# Reviewing a minibinder against an AlgX/AlgJ SGNH hydrolase-like protein

The target, an AlgX/AlgJ SGNH hydrolase-like domain-containing protein from a Verrucomicrobiota bacterium: MRRFCAVALLLSMQKISWAVDLSPAQQEFSADLAQKFQALEKSHTHTVAGIDGWLFLPSELRFLSVGEFWGKNAVRVSRATKPEDADPLPAIIDFHEQLKKRGIELLLVPVPPKAAIYPEKIVPQFNTGEDVAPFLHRFYDELRSRGVDVLDLSPIFLQHRDSERGDVFCKTDTHWSGYGCVLAAERIAEKVREKLKVQATQDSYSTEWQQIEITGDLAQLLPSNSAKPGSKKIQVRNVSEKSGSGKIQSDSNSPLLLLGDSYTLVFHDFYAERAGLLDQLTNELGFAPDLIGTRGSGATAVRVSLYRRTLKDPNYLSKKRVVVWCFSAREFSEADLWSKVPVSK

The starting minibinder, 91 residues long: MKVKLTADDIEEIIEELAEKYNLTEKQEEEMREILKNFLNGEDGSDEFEEDSELSDNILVVILKYTDTSLEDALEDLEESWDRKVERKLYQ

Modelled complex:
């Protein structure tokens, strides 16, 4: 009995070590998303409807379905134009090491796909509660093993996905909600205060929740022959100085650089004026970050922008202590370029 | 005071860069779509500075489709830009 059990256990351990196995439910979820993406690509559709008014971005469904997207697998699954630009890992490590040489700490803040937080809204039969982004979280472990500090927003978003303040993602838009932005900013600020070695902020800012109406970028991408949802009411949290009422501005002299895609812009540059990640971080920290944001890809272009700032101002990097690099996690497989970019000449 | 370039000037820069790097018609059109998006943006400026987000996105197209370094791509952009600036100053 014991000798027979020992042999069976050894064979089971070898199988586990050779296979990165998903549960049957995880496999079915991944396969369903892959099938949905393939159908959408064939029809040139730029948004996909789930249930209960939820819309999803096809590239985020693909990202969740491709499996491991780094290392040896990167060329196979990446949407990068060239094979040498497929792997996000060496590009992120290179950026981290360049910053570290200058005494600048990197905090990587990938924003999880909406379907990873609301999987039942795209695959209604999925009901196990299992993680549908296991390769994203394994990639976080790989980055951490290389010394890159990664903030995983999935636990806080899952915990609050059904809150009195509303959802953590917009139903008809690709971005997080105003509440999702607040939650992210609170966690980012905790990490930033630790890295800057500063105490809790002064109470120099006030906040006020406001209802706004948006249509959403996913709704605008629905085919012309489909019924389009109207405006949606969402909550955002406005931030104001207690002694003023103006829009908070990026501070080029800030020790904190916020770098990234439209997640760094929404509710500050569009849909609202005082409720974005810049505003929330200012409220949490007591000072405004510097901002390099783009409505495009957060993978490479923003690092090109950073490089050009250092050419214009040779003392630019000496002002920085922390870089928060915040962008959609789908970029890891869906960006068309993961290039190594110098931070300065 | 920096000299700003118009959309027509930027179209010429795009043509010069596409020719220099032997970009396909589709790849060159990708640069033109970038310009169109900036012209149609909410802040709709029709004049541009060399160190703008527009220029950064044009550089990324070169990096995406060629083996050129960022430093060399930037030098080529700057040379093309400077020729347009000189044309304006001598009018």
């Amino acid at each position: 009995m014991r000798r027979f059990c020992a042999v069976a256990l050894l064979l089971s351990m070898q199988k586990i070590s050779w296979a990165v196995d998903l549960s049957p439910a995880q496999q079915e979820f991944s396969a369903d998303l892959a099938q949905k993406f393939q159908a959408l690509e064939k029809s040139h559709t730029h948004t996909v409807a789930g249930i209960d008014g939820w819309l999803f971005l096809p590239s985020e469904l693909r990202f969740l379905s491709v499996g491991e997207f780094w290392g040896k697998n990167a060329v196979r699954v990446s949407r990068a134009t060239k094979p040498e630009d497929a792997d996000p890992l060496p590009a992120i490590i290179d950026f981290h090491e360049q910053l570290k040489k200058r005494g600048i700490e990197l905090l990587l803040v990938p924003v999880p796909p909406k379907a990873a937080i609301y999987p039942e809204k795209i695959v209604p039969q999925f009901n196990t509660g299992e993680d549908v982004a296991p390769f994203l979280h394994r990639f976080y472990d790989e980055l951490r093993s290389r010394g890159v500090d990664v903030l995983d927003l999935s636990p806080i978003f899952l915990q609050h996905r059904d809150s009195e303040r509303g959802d953590v993602f917009c139903k008809t838009d690709t971005h997080w909600s105003g509440y999702g932005c607040v939650l992210a900013a609170e966690r980012i600020a905790e990490k930033v205060r630790e890295k800057l070695k500063v105490q809790a902020t002064q109470d120099s800012y006030s906040t006020e929740w406001q209802q706004i109406e948006i249509t959403g970028d996913l709704a605008q991408l629905l085919p012309s022959n489909s019924a389009k949802p109207g405006s949606k009411k969402i909550q955002v949290r406005n931030v104001s100085e207690k002694s003023g009422s103006g829009k908070i501005q990026s501070d080029s002299n800030s020790p904190l650089l916020l770098l990234g895609d439209s997640y760094t812009l929404v509710f500050h540059d569009f849909y609202a004026e005082r409720a974005g990640l810049l505003d929330q971080l200012t409220n949490e920290l007591g000072f405004a970050p510097d901002l390099i944001g783009t409505r495009g890809s957060g993978a490479t272009a923003v690092r090109v922008s950073l490089y050009r700032r250092t050419l214009k101002d040779p003392n630019y990097l000496s002002k920085k202590r922390v870089v928060v690099w915040c962008f959609s996690a789908r970029e890891f497989s869906e960006a068309d370029l993961w290039s190594k970019v110098p931070v300065s000449k | 005071m920096k000299v700003k370039l118009t959309a027509d000037d930027i179209e010429e820069i795009i043509e010069e860069l596409a020719e220099k790097y032997n970009l396909t018609e589709k790849q060159e059109e990708e640069m033109r779509e970038i310009l169109k998006n900036f012209l149609n943006g909410e802040d709709g400026s029709d004049e541009f500075e060399e160190d703008s987000e527009l220029s950064d996105n044009i550089l990324v197209v070169i990096l995406k489709y060629t083996d050129t370094s960022l430093e060399d791509a930037l030098e080529d952009l700057e040379e093309s830009w400077d020729r347009k600036v000189e044309r304006k100053l001598y009018q």

The site centred on a target helix bearing Ala301, Val304, Ser305, Tyr307, Arg308 and Lys312. Surrounding target loops supplied Thr81, Lys82, Thr294, Arg295 and a stretch from Asp336 to Lys345. The binder met this surface mainly through its third and fourth helices and the adjoining loops. All structures and outcomes here were computed predictions, and none was measured in a laboratory.

## G41A and E71D

In the starting binder, loop residue Gly41 had no lasting target contact, and Glu71 in helix 4 only grazed target Tyr307. The mutated design ranked better and became the parent. Asp71 hydrogen-bonded to Tyr307, Ala41 brushed target Arg295, and binder Lys64 settled against target Leu337. The shorter acid may have met the tyrosine more readily, but neither mutation was tested alone.

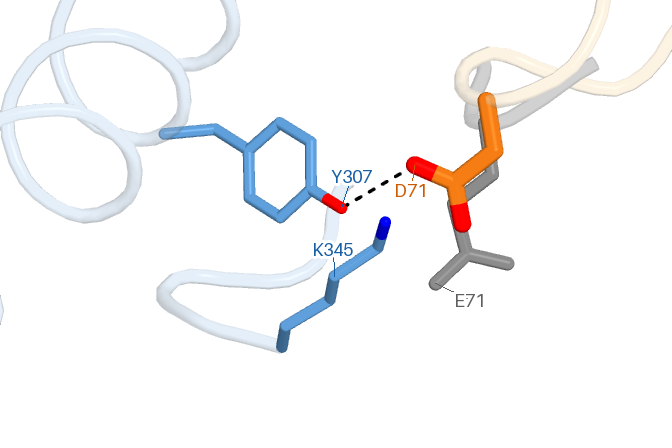
E71D beside target Tyr307 and Lys345, with the old side chain gray, the new one orange and target residues blue. Dashes in these pictures mark polar contacts in a single prediction; only those that persist from model to model count as bonds in the text.

## E53F, L63W, K64Q and D71W

In binder helix 3, Glu53 had hydrogen-bonded to target Thr294 and the Arg295 backbone, the Leu63 backbone had bonded to target Lys82, and Lys64 had paired with target Asp336. Asp71 had held the Tyr307 bond. Predicted affinity fell sharply. The binder could not be placed reliably, so its new contacts were unknown. Adding aromatic bulk while removing polar partners was a plausible cause.

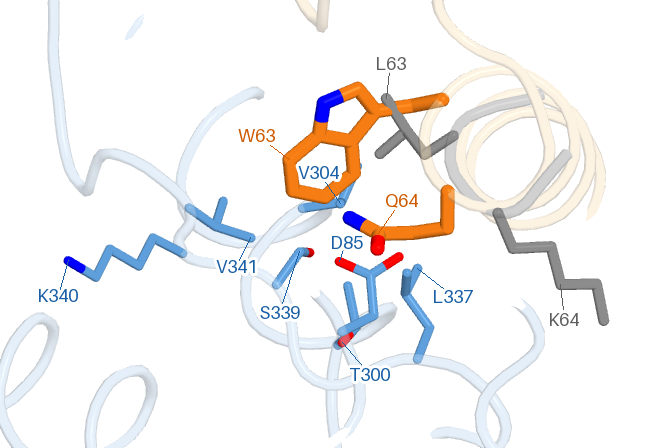
K64Q and L63W laid onto the parent's pose, near target Asp85, Val304 and Leu337.

## E50T, E53Q, D56E and T66W

Binder Asp56, in helix 3, had rested on target Val304 and Ser305, hydrogen-bonding to the serine and forming a salt bridge with Arg308. Glu53 had engaged target Thr294, while loop residues Glu50 and Thr66 had made backbone bonds to target Arg308 and Lys82, respectively. This design ranked far worse. The backbone bonds survived and Gln53 bonded to Thr294 and Ser305. Glu56 kept the salt bridge but lost the serine bond, and binder Leu59 came off Arg308. The longer acid may have crowded the target helix.

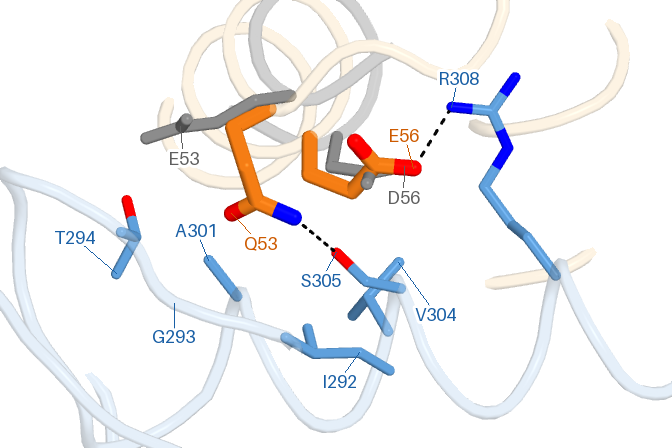
D56E and E53Q with target Thr294, Val304, Ser305 and Arg308.

## N57I and L70F

Binder Asn57 in helix 3 had skimmed target Thr294 and Ala301, and Leu70 in helix 4 had lain against target Val304 and Tyr307. The modelled interaction became much weaker. Ile57 hardly reached Thr294, while Phe70 kept the leucine's partners and added target Val341 and Pro342. These contacts did not explain the loss.

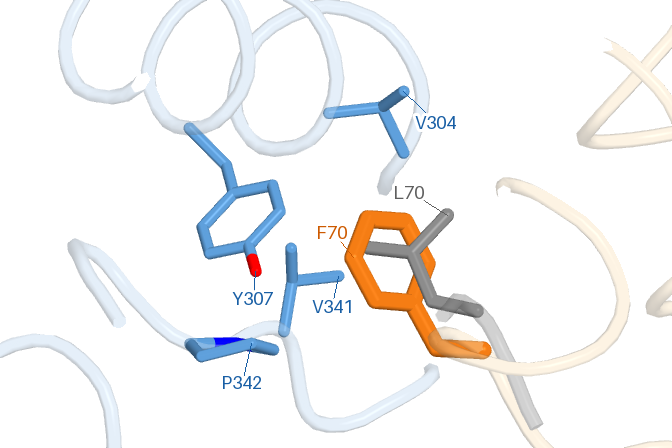
L70F among target Val304, Tyr307, Val341 and Pro342.

## E50L and D56E

Both binder acids had contacted target Arg308, Glu50 through its backbone and Asp56 through its charge. The design was inferior by the score. Leu50 preserved the backbone bond, but Glu56 again lacked the hydrogen bond to target Ser305, and binder Leu59 again left Arg308. The recurrence suggested that extra length at position 56 was unwelcome.

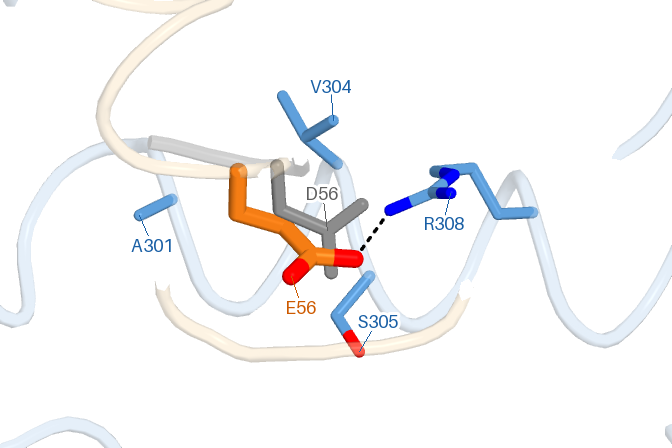
D56E facing target Ala301, Val304, Ser305 and Arg308.

## E53Q and L63E

The parent's Glu53 had bonded to target Thr294 and Arg295, and its Leu63 backbone to target Lys82. The pair was expected to reduce affinity greatly. Gln53 lost its hydrogen bonds. Glu63 kept the backbone bond and reached target Leu337 and Ser339, while binder Lys64 lost Leu337. Either the loosened hold on Thr294 or a charge beside a hydrophobic residue could have been responsible.

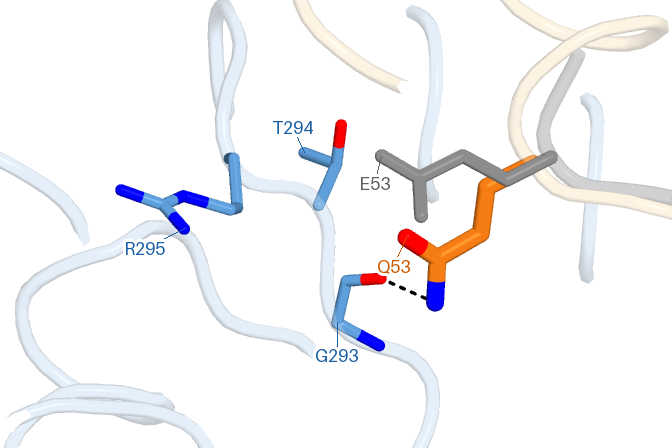
E53Q beside target Gly293, Thr294 and Arg295.

## N57Q and L74N

Binder Asn57 had made only glancing contact with target Thr294 and Ala301, and Leu74 in helix 4 had leaned on target Arg308. Predicted affinity increased, making this design the parent. Gln57 hydrogen-bonded to Thr294 and Asn74 to Arg308. Binder Glu50 also gained salt bridges to target Arg308 and Lys312, and Leu59 met target Val304. Longer reach at 57, a polar partner for the arginine at 74, or both probably helped.

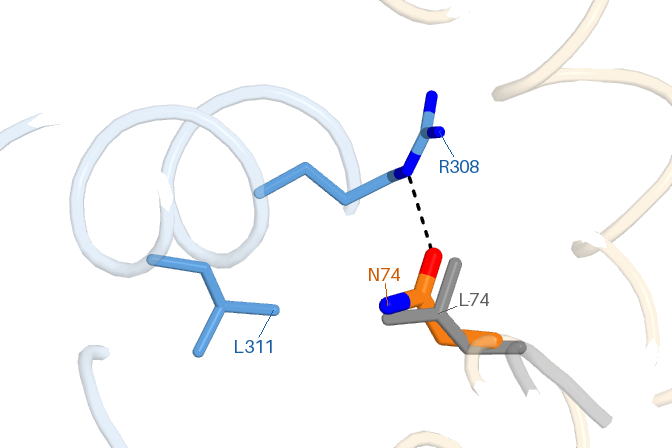
L74N with target Arg308 and Leu311.

## D43G and D71E

Binder loop residue Asp43 had brushed target Arg295, and Asp71 in this parent had both bonded to target Tyr307 and paired with Lys345. The ranking was essentially unchanged, and the parent stayed. Gly43 made no lasting contact. Glu71 kept only the salt bridge, and binder Glu75 lost its own to Lys345. The tyrosine bond therefore seemed dispensable here.

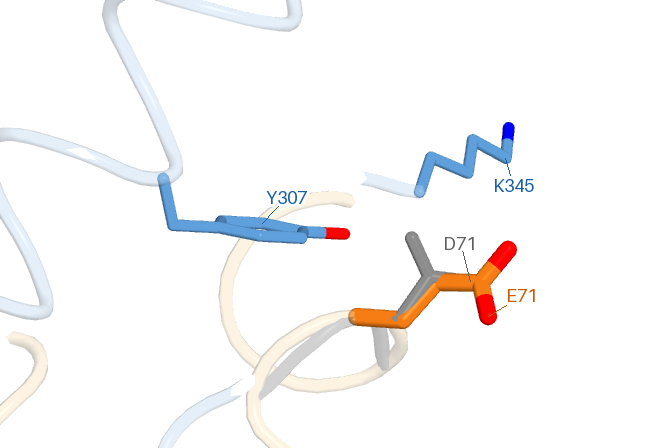
D71E near target Tyr307 and Lys345.

## S55A and S80L

Binder Ser55 in helix 3 had just reached target Arg308, while Ser80 in helix 4 had no stable partner on the target. Predicted affinity held level, and the pair was set aside. Neither replacement added a contact, as suited peripheral positions. Binder Glu50 lost its salt bridge to Arg308 at no evident cost.

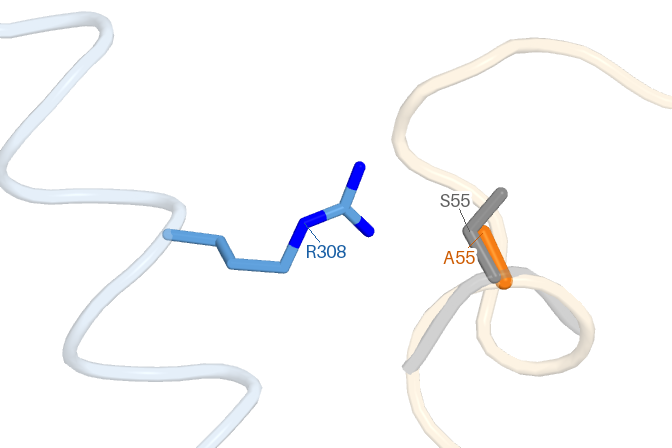
S55A beside target Arg308.

## D56Y, L63W, D71I and L77N

Binder Asp56 had engaged target Ser305 and Arg308, Leu63 target Lys82, and Asp71 target Tyr307 and Lys345. Leu77 in helix 4 had grazed Arg308. The design was far inferior by the score, and its pose shifted. Tyr56 lay on target Ala301 and Val304, Trp63 spread over Thr81, Lys82 and Leu337, Ile71 met Tyr307 and Pro342, and Asn77 lost contact. The new packing apparently could not offset the displacement and lost salt bridges.

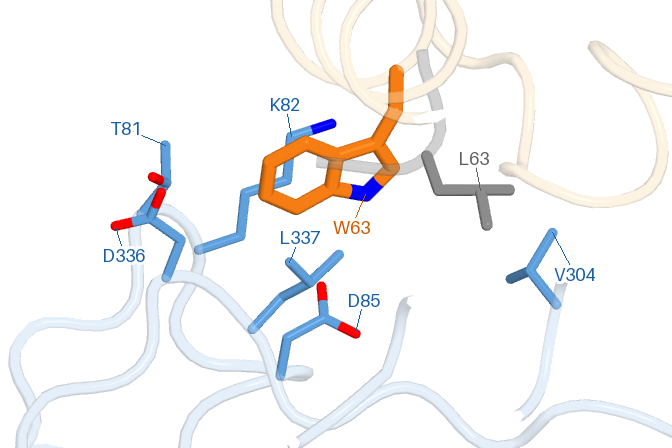
L63W among target Thr81, Lys82, Asp336 and Leu337.

## N40F, E42K, S55D and L70P

Binder Asn40 in helix 2 and loop residue Glu42 had lacked lasting contacts. Ser55 had skimmed target Arg308, and Leu70 had covered target Val304 and Tyr307. The modelled interaction weakened greatly. Phe40 and Lys42 stayed unengaged, and Asp55 paired with Arg308 as binder Glu50 let go of it. Pro70 touched only target Pro342. Lost hydrophobic packing, perhaps with a disturbed helix 4, was a likely contributor.

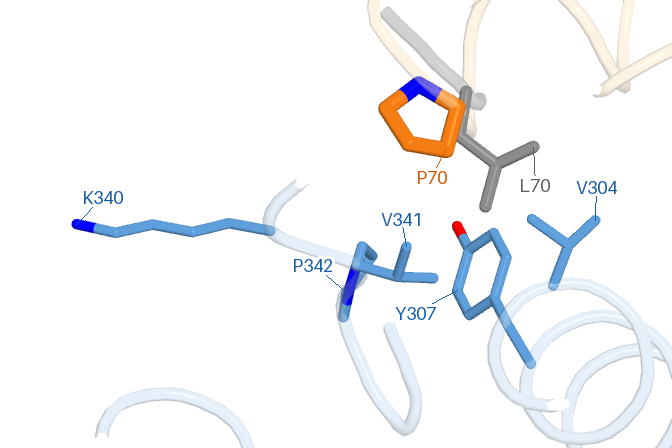
L70P with target Val304, Tyr307 and Pro342.

## E50F and D67A

In the binder loops, Glu50 had formed salt bridges with target Arg308 and Lys312, and Asp67 had paired with target Lys82 while lying near the like-charged Glu84. The design ranked about level with the parent, which was retained. Phe50 kept only the backbone bond to Arg308, and Ala67 scarcely met Lys82. These salt bridges may have contributed little, or relief from Glu84 may have balanced their loss.

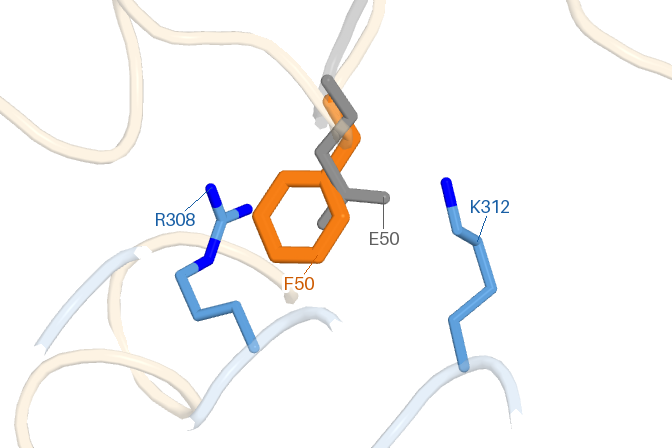
E50F beside target Arg308 and Lys312.

## D71E and R87K

Binder Asp71 had contacted target Tyr307 and Lys345, whereas Arg87, farther along helix 4, had no regular target partner. Predicted affinity hardly moved, so neither mutation was adopted. Glu71 retained Lys345 without the tyrosine bond, and Lys87 stayed off the interface. Either acid appeared adequate at 71.

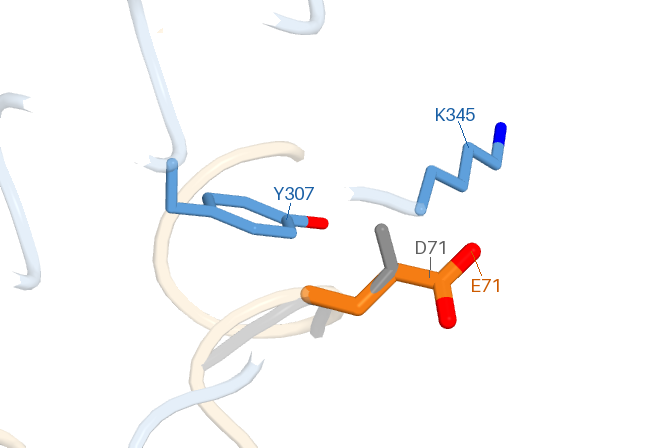
D71E with target Tyr307 and Lys345.

## D56H and D67E

Binder Asp56 had bonded to target Ser305 and paired with Arg308, and Asp67 had paired with target Lys82. A large decrease in predicted affinity followed. Glu67 reproduced the old contacts, while His56 pressed against and hydrogen-bonded to Ser305 and Arg308 without a salt bridge. Suspicion fell on the histidine, whose ring may have been too bulky so close to the target helix.

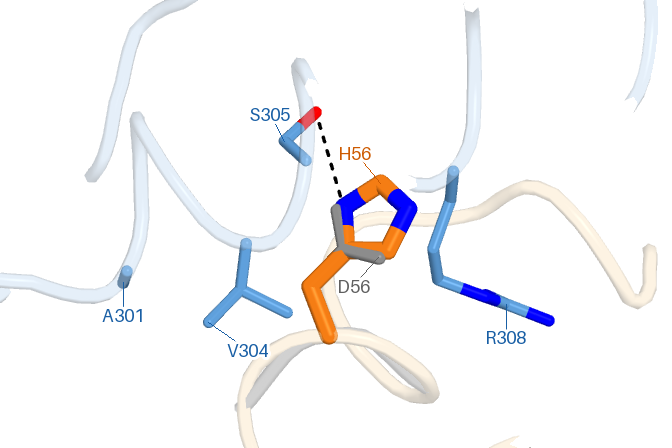
D56H facing target Val304, Ser305 and Arg308.

## D56A, D71E, S80L and E86K

The parent's Asp56 had held target Ser305 and Arg308, and Asp71 target Tyr307 and Lys345. Ser80 and Glu86 in helix 4 had been outside the interface. The modelled interaction got stronger, and all four mutations were kept. Ala56 nestled against target Val304 and Ser305, Glu71 paired with Lys345, and Leu80 and Lys86 remained unengaged. Binder Glu42 gained a bond to the target Tyr271 backbone, and Lys64 regained target Leu337. Because D71E and S80L had appeared in neutral designs, a better fit of the small alanine was the likeliest explanation, although no design isolated it.

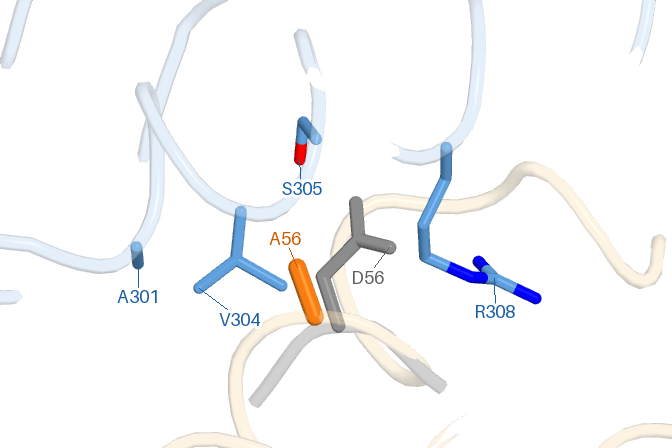
D56A facing target Ala301, Val304, Ser305 and Arg308.

## The best design and what the predictions favored

The best design carried G41A, D56A, N57Q, L74N, S80L and E86K, with position 71 back at glutamate. It ranked far better than the start, and its interface was predicted with confidence.

Its sequence: MKVKLTADDIEEIIEELAEKYNLTEKQEEEMREILKNFLNAEDGSDEFEEDSELSAQILVVILKYTDTSLEDANEDLEELWDRKVKRKLYQ

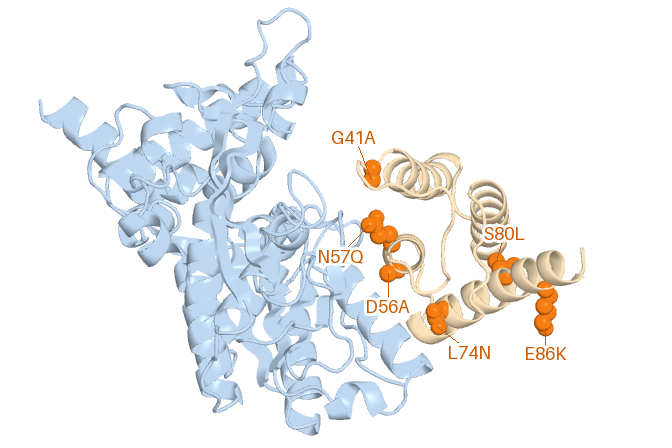
The final complex, with the target pale blue, the binder pale orange and side chains that differ from the start as orange spheres.

Mutations always came in groups, so these preferences were inferred. Against target Val304 and Ser305, the predictions favored a small residue at binder position 56. Alanine served without a salt bridge, whereas every design with glutamate, histidine or tyrosine there ranked worse. Binder Leu59, Val60 and Leu70 supplied the surrounding hydrophobic packing, though 59 and 60 were never varied.

Around that patch, the favored binder side chains were polar: Glu53 and Gln57 toward target Thr294, Asn74 toward Arg308, Lys64 toward Asp336, and either acid at 71 toward Lys345. Binder positions 43, 50, 67, 80 and 87 each tolerated a substitution.

Besides bulk at 56, the changes to avoid were those seen only in much poorer predictions: replacing Glu53, Leu63 or Lys64, isoleucine at 57, phenylalanine or proline at 70, and hydrophobic residues at 71. Larger side chains often touched more of the target without improving the ranking, and the predictions favored a close, uncrowded fit bordered by hydrogen bonds.